The binder covered a surface of the CdiI immunity protein domain-containing protein from Roseobacteraceae where acidic side chains bordered hydrophobic helical patches and exposed loops. The starting design was a 91-residue minibinder. All structures and outcomes here were model predictions, untested by experiment.

Target: MRNKHLTFTEFYDVFLCYLASDSYDPEALKELLKGDPRLSAAFLTNLTKLNLDEGWPVAAASKDLNYGFKNSHDLRDWIAALEGSIFDDGPVPE

Starting binder: PKRHRIDDSRTTIERLLIQAERLLRFFLYWGLDEDGENSEDVIKPLIRRLRRFKRKIRRYKRRRRREEGDEDDDDEDRRRRRRRRRRRRRR

A model of the two together, with the target as the first chain:
Amino acid sequence: MRNKHLTFTEFYDVFLCYLASDSYDPEALKELLKGDPRLSAAFLTNLTKLNLDEGWPVAAASKDLNYGFKNSHDLRDWIAALEGSIFDDGPVPE
Amino acid sequence: PKRHRIDDSRTTIERLLIQAERLLRFFLYWGLDEDGENSEDVIKPLIRRLRRFKRKIRRYKRRRRREEGDEDDDDEDRRRRRRRRRRRRRR
């Protein structure tokens, strides 16, 4: 038995499962996070860290998400919009 | 300006299978908890997500079959037609 902790790898698995273009569904992700406040808090922490991570190259993000991001500013805007949509009832980004 | 790239059906199916595998891994790490902390509020959304992956994969498999059957080649169909044409009278 071990303490629950959301590693970045586990966060990234969930992130891709719900937000990659092939299966994009932020509303389903919101439903999952509502079911577990610990998961919701940990997800937000990792999403904020991801948005600030200077080491996440646009090419890698574009490949993993199957999106055509123009540059890192475009990627960060998209992540910020997702955060607002999932946690602050903002509009769903395309 | 669209963010999505154009994918063929085979590539999309492969990506969906990888995503389903990632979801199962997440379920093993987070969703399987000691006694009862794995509530319906976590398990149900995960199962629904897996069903959605299954439906999407079936949809793309049907699309791929239509594309192959409509125009290009269906190697099996082409083989069947050739077998019938090459059958000569015999006997």
């Amino acid at each position: 038995m071990r303490n629950k902790h959301l590693t970045f790898t586990e966060f990234y698995d969930v992130f891709l499962c719900y937000l990659a273009s092939d299966s994009y569904d932020p509303e389903a992700l919101k439903e999952l996070l509502k079911g577990d406040p610990r998961l919701s808090a940990a997800f937000l922490t990792n999403l904020t860290k991801l948005n600030l991570d200077e080491g996440w190259p646009v090419a890698a993000a574009s490949k993993d998400l199957n999106y055509g991001f123009k540059n890192s500013h475009d990627l960060r805007d998209w992540i910020a919009a997702l955060e607002g949509s999932i946690f602050d009832d903002g509009p769903v980004p395309e | 300006p669209k963010r999505h790239r154009i994918d063929d059906s085979r590539t999309t199916i492969e990506r969906l299978l990888i995503q389903a595998e990632r979801l199962l891994r997440f379920f093993l790490y987070w969703g399987l908890d000691e006694d009862g902390e794995n509530s319906e509020d976590v398990i149900k959304p995960l199962i629904r997500r897996l069903r959605r992956f299954k439906r999407k994969i079936r949809r793309y498999k049907r699309r791929r079959r239509r594309e192959e059957g409509d125009e290009d080649d269906d190697d099996e169909d082409r083989r069947r037609r050739r077998r019938r044409r090459r059958r000569r009278r015999r006997r």

Mutations always refer to the binder, and each design was built on the running best.

## Design 1: R3Y/R5N/R15S

Carrying R3Y/R5N/R15S, the binder was predicted to attach far less firmly. Its loop residues R3 and R5 had rested on target Y67 and N66, while its R15 formed a salt bridge with target D22 and hydrogen bonds to the K63 and D64 backbone. Serine lacks that reach and charge, but no reliable pose emerged to separate the three effects.

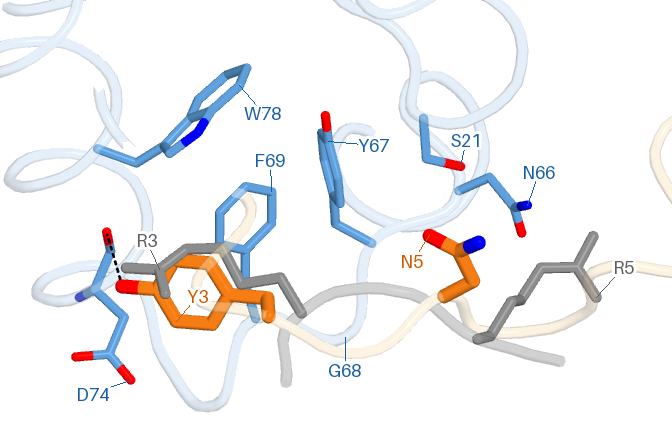
R3Y and R5N near target N66, Y67 and G68, with old side chains gray, new ones orange and target residues blue. The close-ups each come from a single predicted structure, whose polar contacts are dashed; a bond that most other predictions lack is treated as absent in the text.

## Design 2: Y29K

The Y29K variant was predicted to engage the target more strongly and became the running best. In the binder's first helix, tyrosine had merely leaned on target E10. Lysine formed a salt bridge with it, probably a better match for a carboxylate.

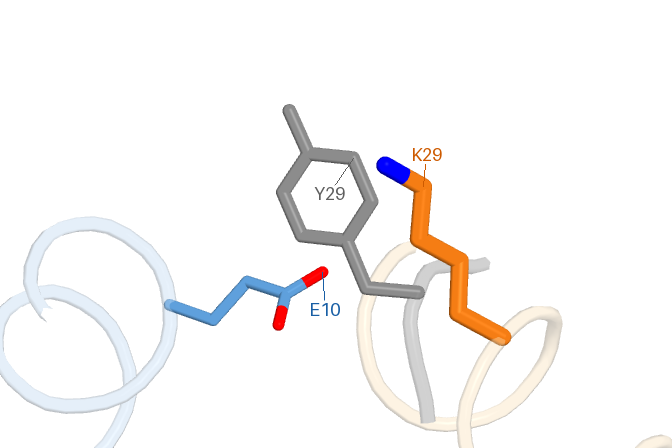
Y29K beside target E10.

## Design 3: K2R/R5I/W30Y

With K2R/R5I/W30Y, predicted binding suffered greatly, and no dependable pose remained. Binder K2 had grazed target E94, and R5 had lain against target S21. Binder W30 had nestled against target K4, H5, L6, R38 and L39 and hydrogen-bonded to D36. The smaller tyrosine may have filled that site poorly, though it was not tried alone.

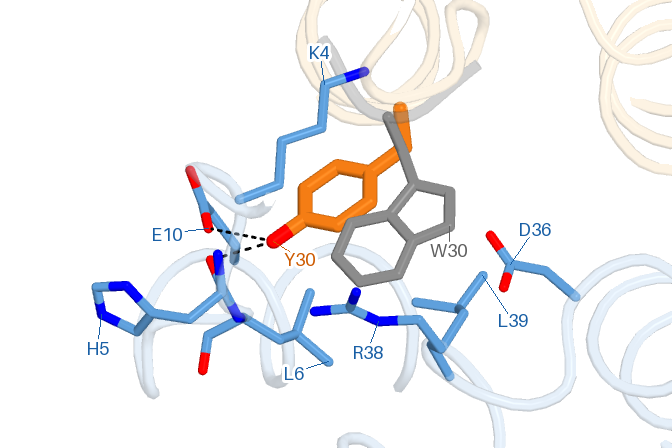
W30Y among target L6, D36, R38 and L39.

## Design 4: K2R/H4Q/I6D/T12H

K2R/H4Q/I6D/T12H was computed to bind more strongly, and all four mutations were kept. Binder H12, in the first helix, hydrogen-bonded to target D22, where threonine had made no lasting contact. The binder's three new loop residues only brushed target N66 or Y67, giving up the packing of I6 and a backbone bond from H4. The new hydrogen bond may have compensated.

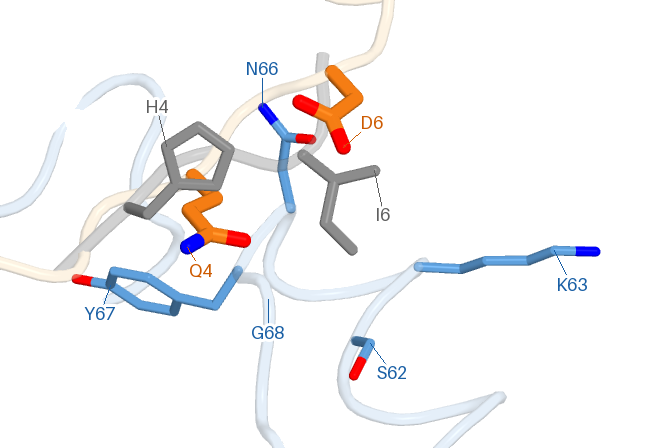
I6D and H4Q near target N66, Y67 and G68.

## Design 5: Q19N/D33K/F53A/Y60Q

Carrying Q19N/D33K/F53A/Y60Q, the binder was expected to hold far less firmly, and it could not be placed reliably. Binder Q19 and F53 had both covered target C17, D33 had touched target R2 and K4, and Y60 had no regular partner. Shortening two side chains over C17 plausibly left a gap.

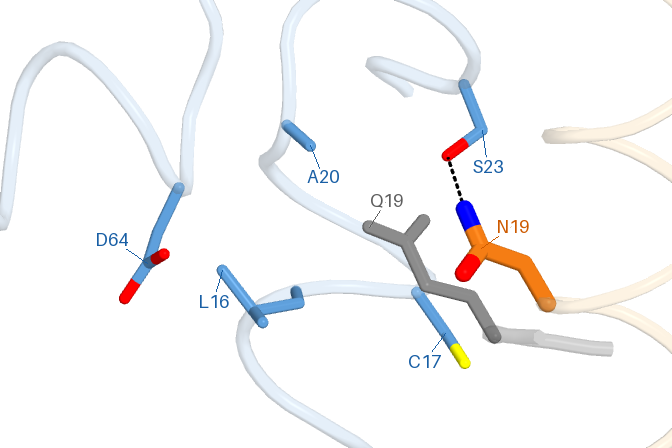
Q19N near target L16, C17 and S23.

## Design 6: R52K

The R52K variant engaged the target more strongly in the prediction and was carried forward. At this position in the binder's second helix, both arginine and lysine formed a salt bridge with target D25, so the contacts did not explain the gain.

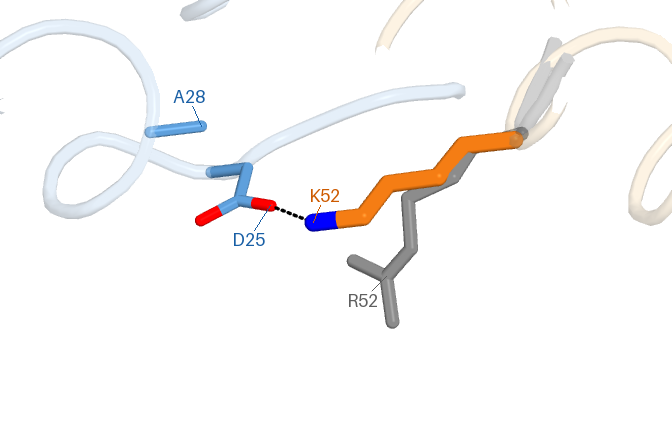
R52K near target D25 and A28.

## Design 7: R3K/D6E/R22G/F53Y

For R3K/D6E/R22G/F53Y, modelled binding suffered. Binder positions 3 and 6 lost backbone hydrogen bonds to target G68 and N66. Glycine at binder position 22 gave up the salt bridge to target D13 and may have loosened the helix. Binder Y53 kept its packing and added a hydrogen bond to the target C17 backbone, apparently too little to offset the losses.

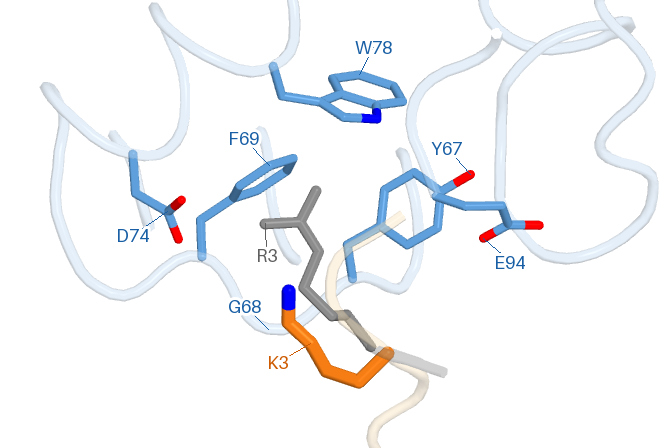
R3K near target Y67, G68 and F69.

## Design 8: R49V

R49V was predicted to bind far more weakly than the running best. From the binder's second helix, arginine had hydrogen-bonded to the backbone of target C17 and S23, lain against Y18 and paired with D25. Valine, short and nonpolar, only skimmed Y18, and losing the polar network was the likely cost.

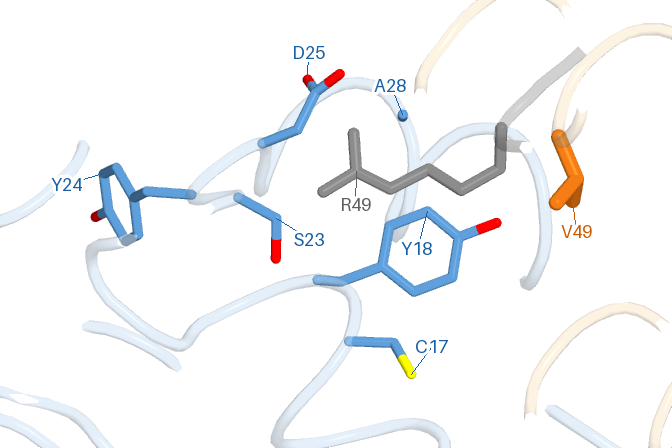
R49V near target C17, Y18, S23 and D25.

## Design 9: R48N

Carrying R48N, the binder was predicted to attach with about equal firmness, and the mutation was not kept. Arginine had only just reached target E31, and asparagine found no stable partner. Unlike its neighbor, this position seemed peripheral.

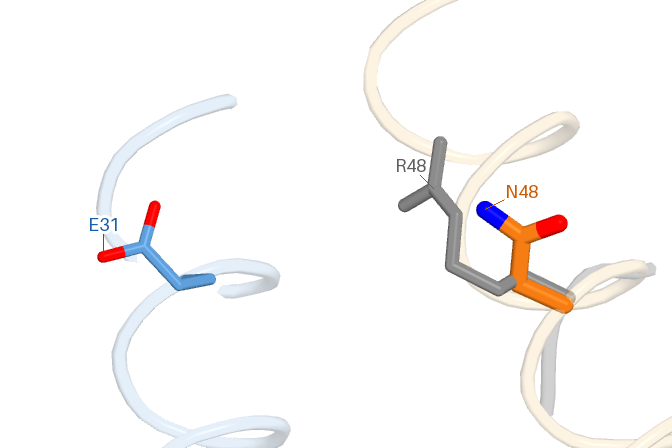
R48N near target E31.

## Design 10: R5I/L23A/P45A

The R5I/L23A/P45A variant was computed to engage the target more strongly and became the running best. Binder I5 retained the arginine's packing on target S62 and Y67 and a backbone bond to N66. Binder A23 still met target C17, while A45 touched target L32 more lightly than proline had. Elsewhere, binder Q19 gained a hydrogen bond to target D22, and binder R25 a salt bridge to target D13. Smaller side chains may have let the helices settle, but no mutation could be credited individually.

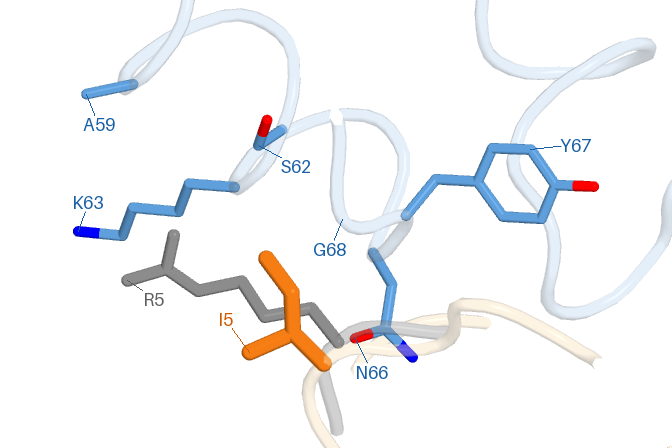
R5I near target S62, N66 and Y67.

## Design 11: R49I

With R49I, predicted binding fell steeply. Like valine, isoleucine made only glancing contact with target Y18, and the bonds to target C17, S23 and D25 disappeared. Extra hydrophobic bulk seemed no substitute for arginine's charged tip.

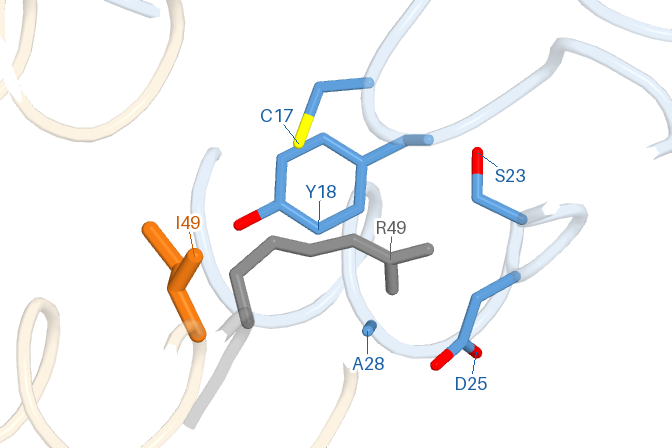
R49I near target C17, Y18, S23 and D25.

## Design 12: R49S

R49S was modelled as binding far more weakly. Serine hydrogen-bonded to target Y18 but reached neither D25 nor the backbone of C17 and S23. Polarity alone was therefore insufficient, and all three replacements pointed to a need for arginine's length, charge and multiple donors.

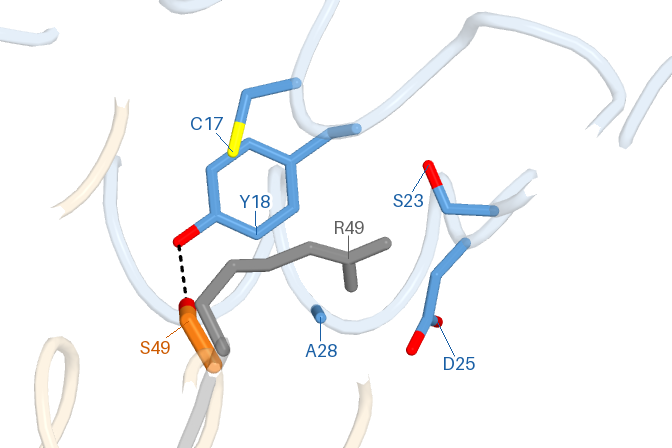
R49S near target C17, Y18, S23 and D25.

## Design 13: Q4T/R15K/D33L/E34P

Carrying Q4T/R15K/D33L/E34P, the binder was predicted to attach far less firmly, with no trustworthy pose. Binder Q4 had hydrogen-bonded to target S21, and R15 had linked target D22 to the K63 and D64 backbone, while binder D33 and E34 made little contact. Lysine keeps the charge but offers fewer donors, and proline can distort a helix, so several causes were possible.

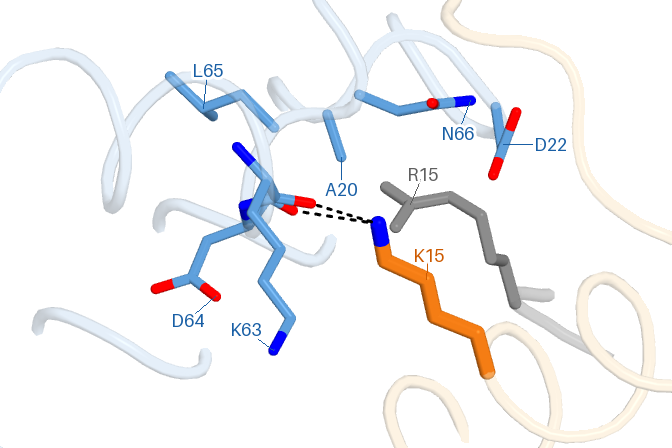
R15K near target D22, K63 and D64.

## Design 14: R3Q/K56R

The R3Q/K56R variant was expected to engage the target about as strongly as the running best and was set aside. Binder Q3 preserved the backbone-to-backbone bond with target G68, which needs no particular side chain. Binder R56 turned a faint contact into a hydrogen bond to the target D22 backbone, without net benefit.

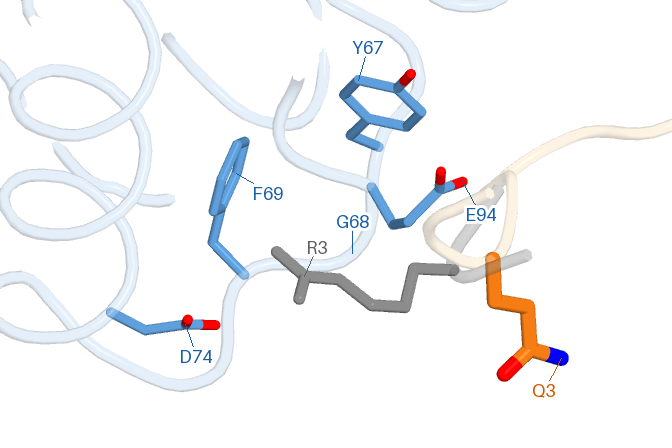
R3Q near target Y67 and G68.

## Design 15: K52Y

With K52Y, computed binding was essentially unaffected, and lysine stayed. Tyrosine traded the salt bridge with target D25 for packing on S23 and D25 and a hydrogen bond to the Y24 backbone. The exchange suggested that charge was dispensable here if other contacts replaced it.

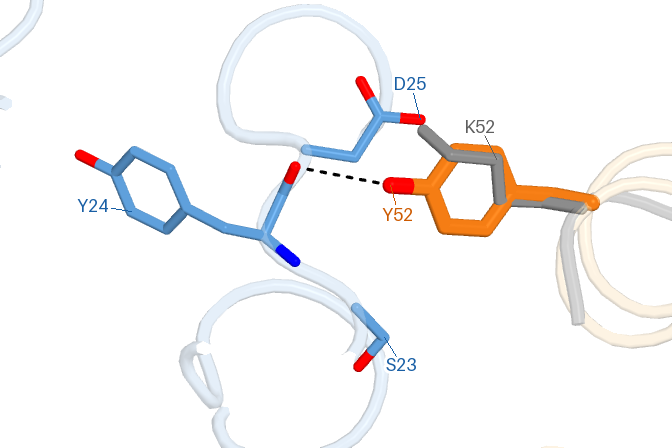
K52Y beside target S23, Y24 and D25.

## Design 16: E34N/R51Q

E34N/R51Q was predicted to bind more strongly, and both mutations were retained. In the binder's first helix, glutamate had scarcely reached target N3, whereas asparagine hydrogen-bonded to target R38. Binder position 51 had no consistent contact before or after. The new bond was the likelier cause, though it was not isolated.

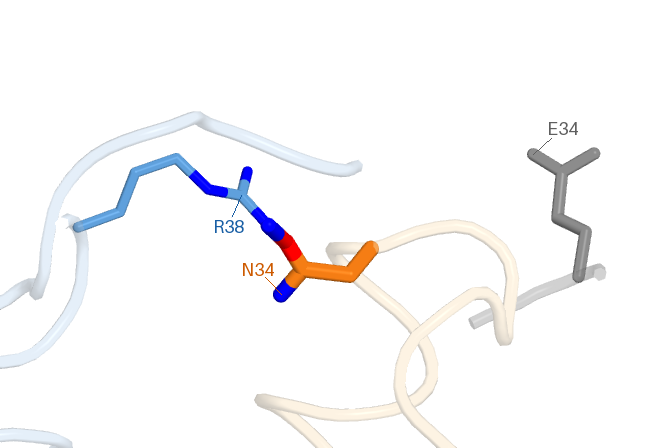
E34N near target R38, with the old binder laid onto the new pose.

## Design 17: Q4E/R25H/D33P

Carrying Q4E/R25H/D33P, the binder was predicted to attach far less firmly, and its position became uncertain. Binder Q4 had hydrogen-bonded to target S21, and R25 had paired with target D13. Glutamate brought negative charge near target D22, and histidine is mostly neutral. Proline removed the binder's acidic D33 from beside target E10 but may have disrupted the helix.

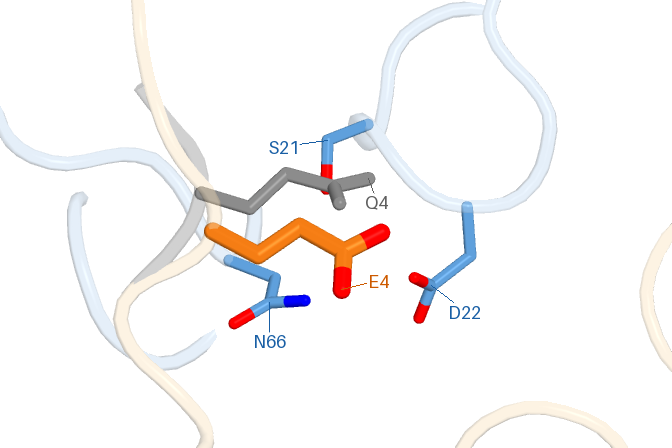
Q4E near target S21, D22 and N66.

## What the target favored

Design 16 was the overall best, with a confidently modelled interface and far stronger predicted binding than the start.

Final binder: PRRQIDDDSRTHIERLLIQAERALRFFLKWGLDNDGENSEDVIKALIRRLQKFKRKIRRYKRRRRREEGDEDDDDEDRRRRRRRRRRRRRR

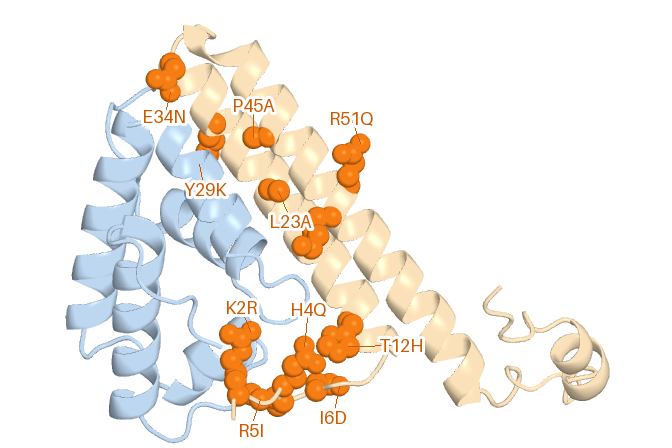
The final complex, with the target pale blue, the binder pale orange and side chains that differ from the start as orange spheres.

The predictions favored positive side chains facing the target's acids. The clearest case was binder R49, which joined target D25 to nearby backbone. Binder R15 met target D22, and binder R22 and R25 met target D13, although these were only changed in groups. Lysine was preferred at binder position 29, beside target E10, and either lysine or tyrosine suited position 52.

The binder's aromatics covered the hydrophobic patches: F26 on target V14 and L39, F27 on Y18 and L32, W30 on L6 and L39, and F53 on C17. Its polar Q4, H12, Q19 and N34 supplied hydrogen bonds, and its opening loop held target N66 and G68 through backbone.

Above all, the predictions argued against short or uncharged residues at binder position 49. More tentatively, they disfavored replacing binder R15 or W30, shrinking Q19 and F53 together, and putting glycine or proline into the first helix.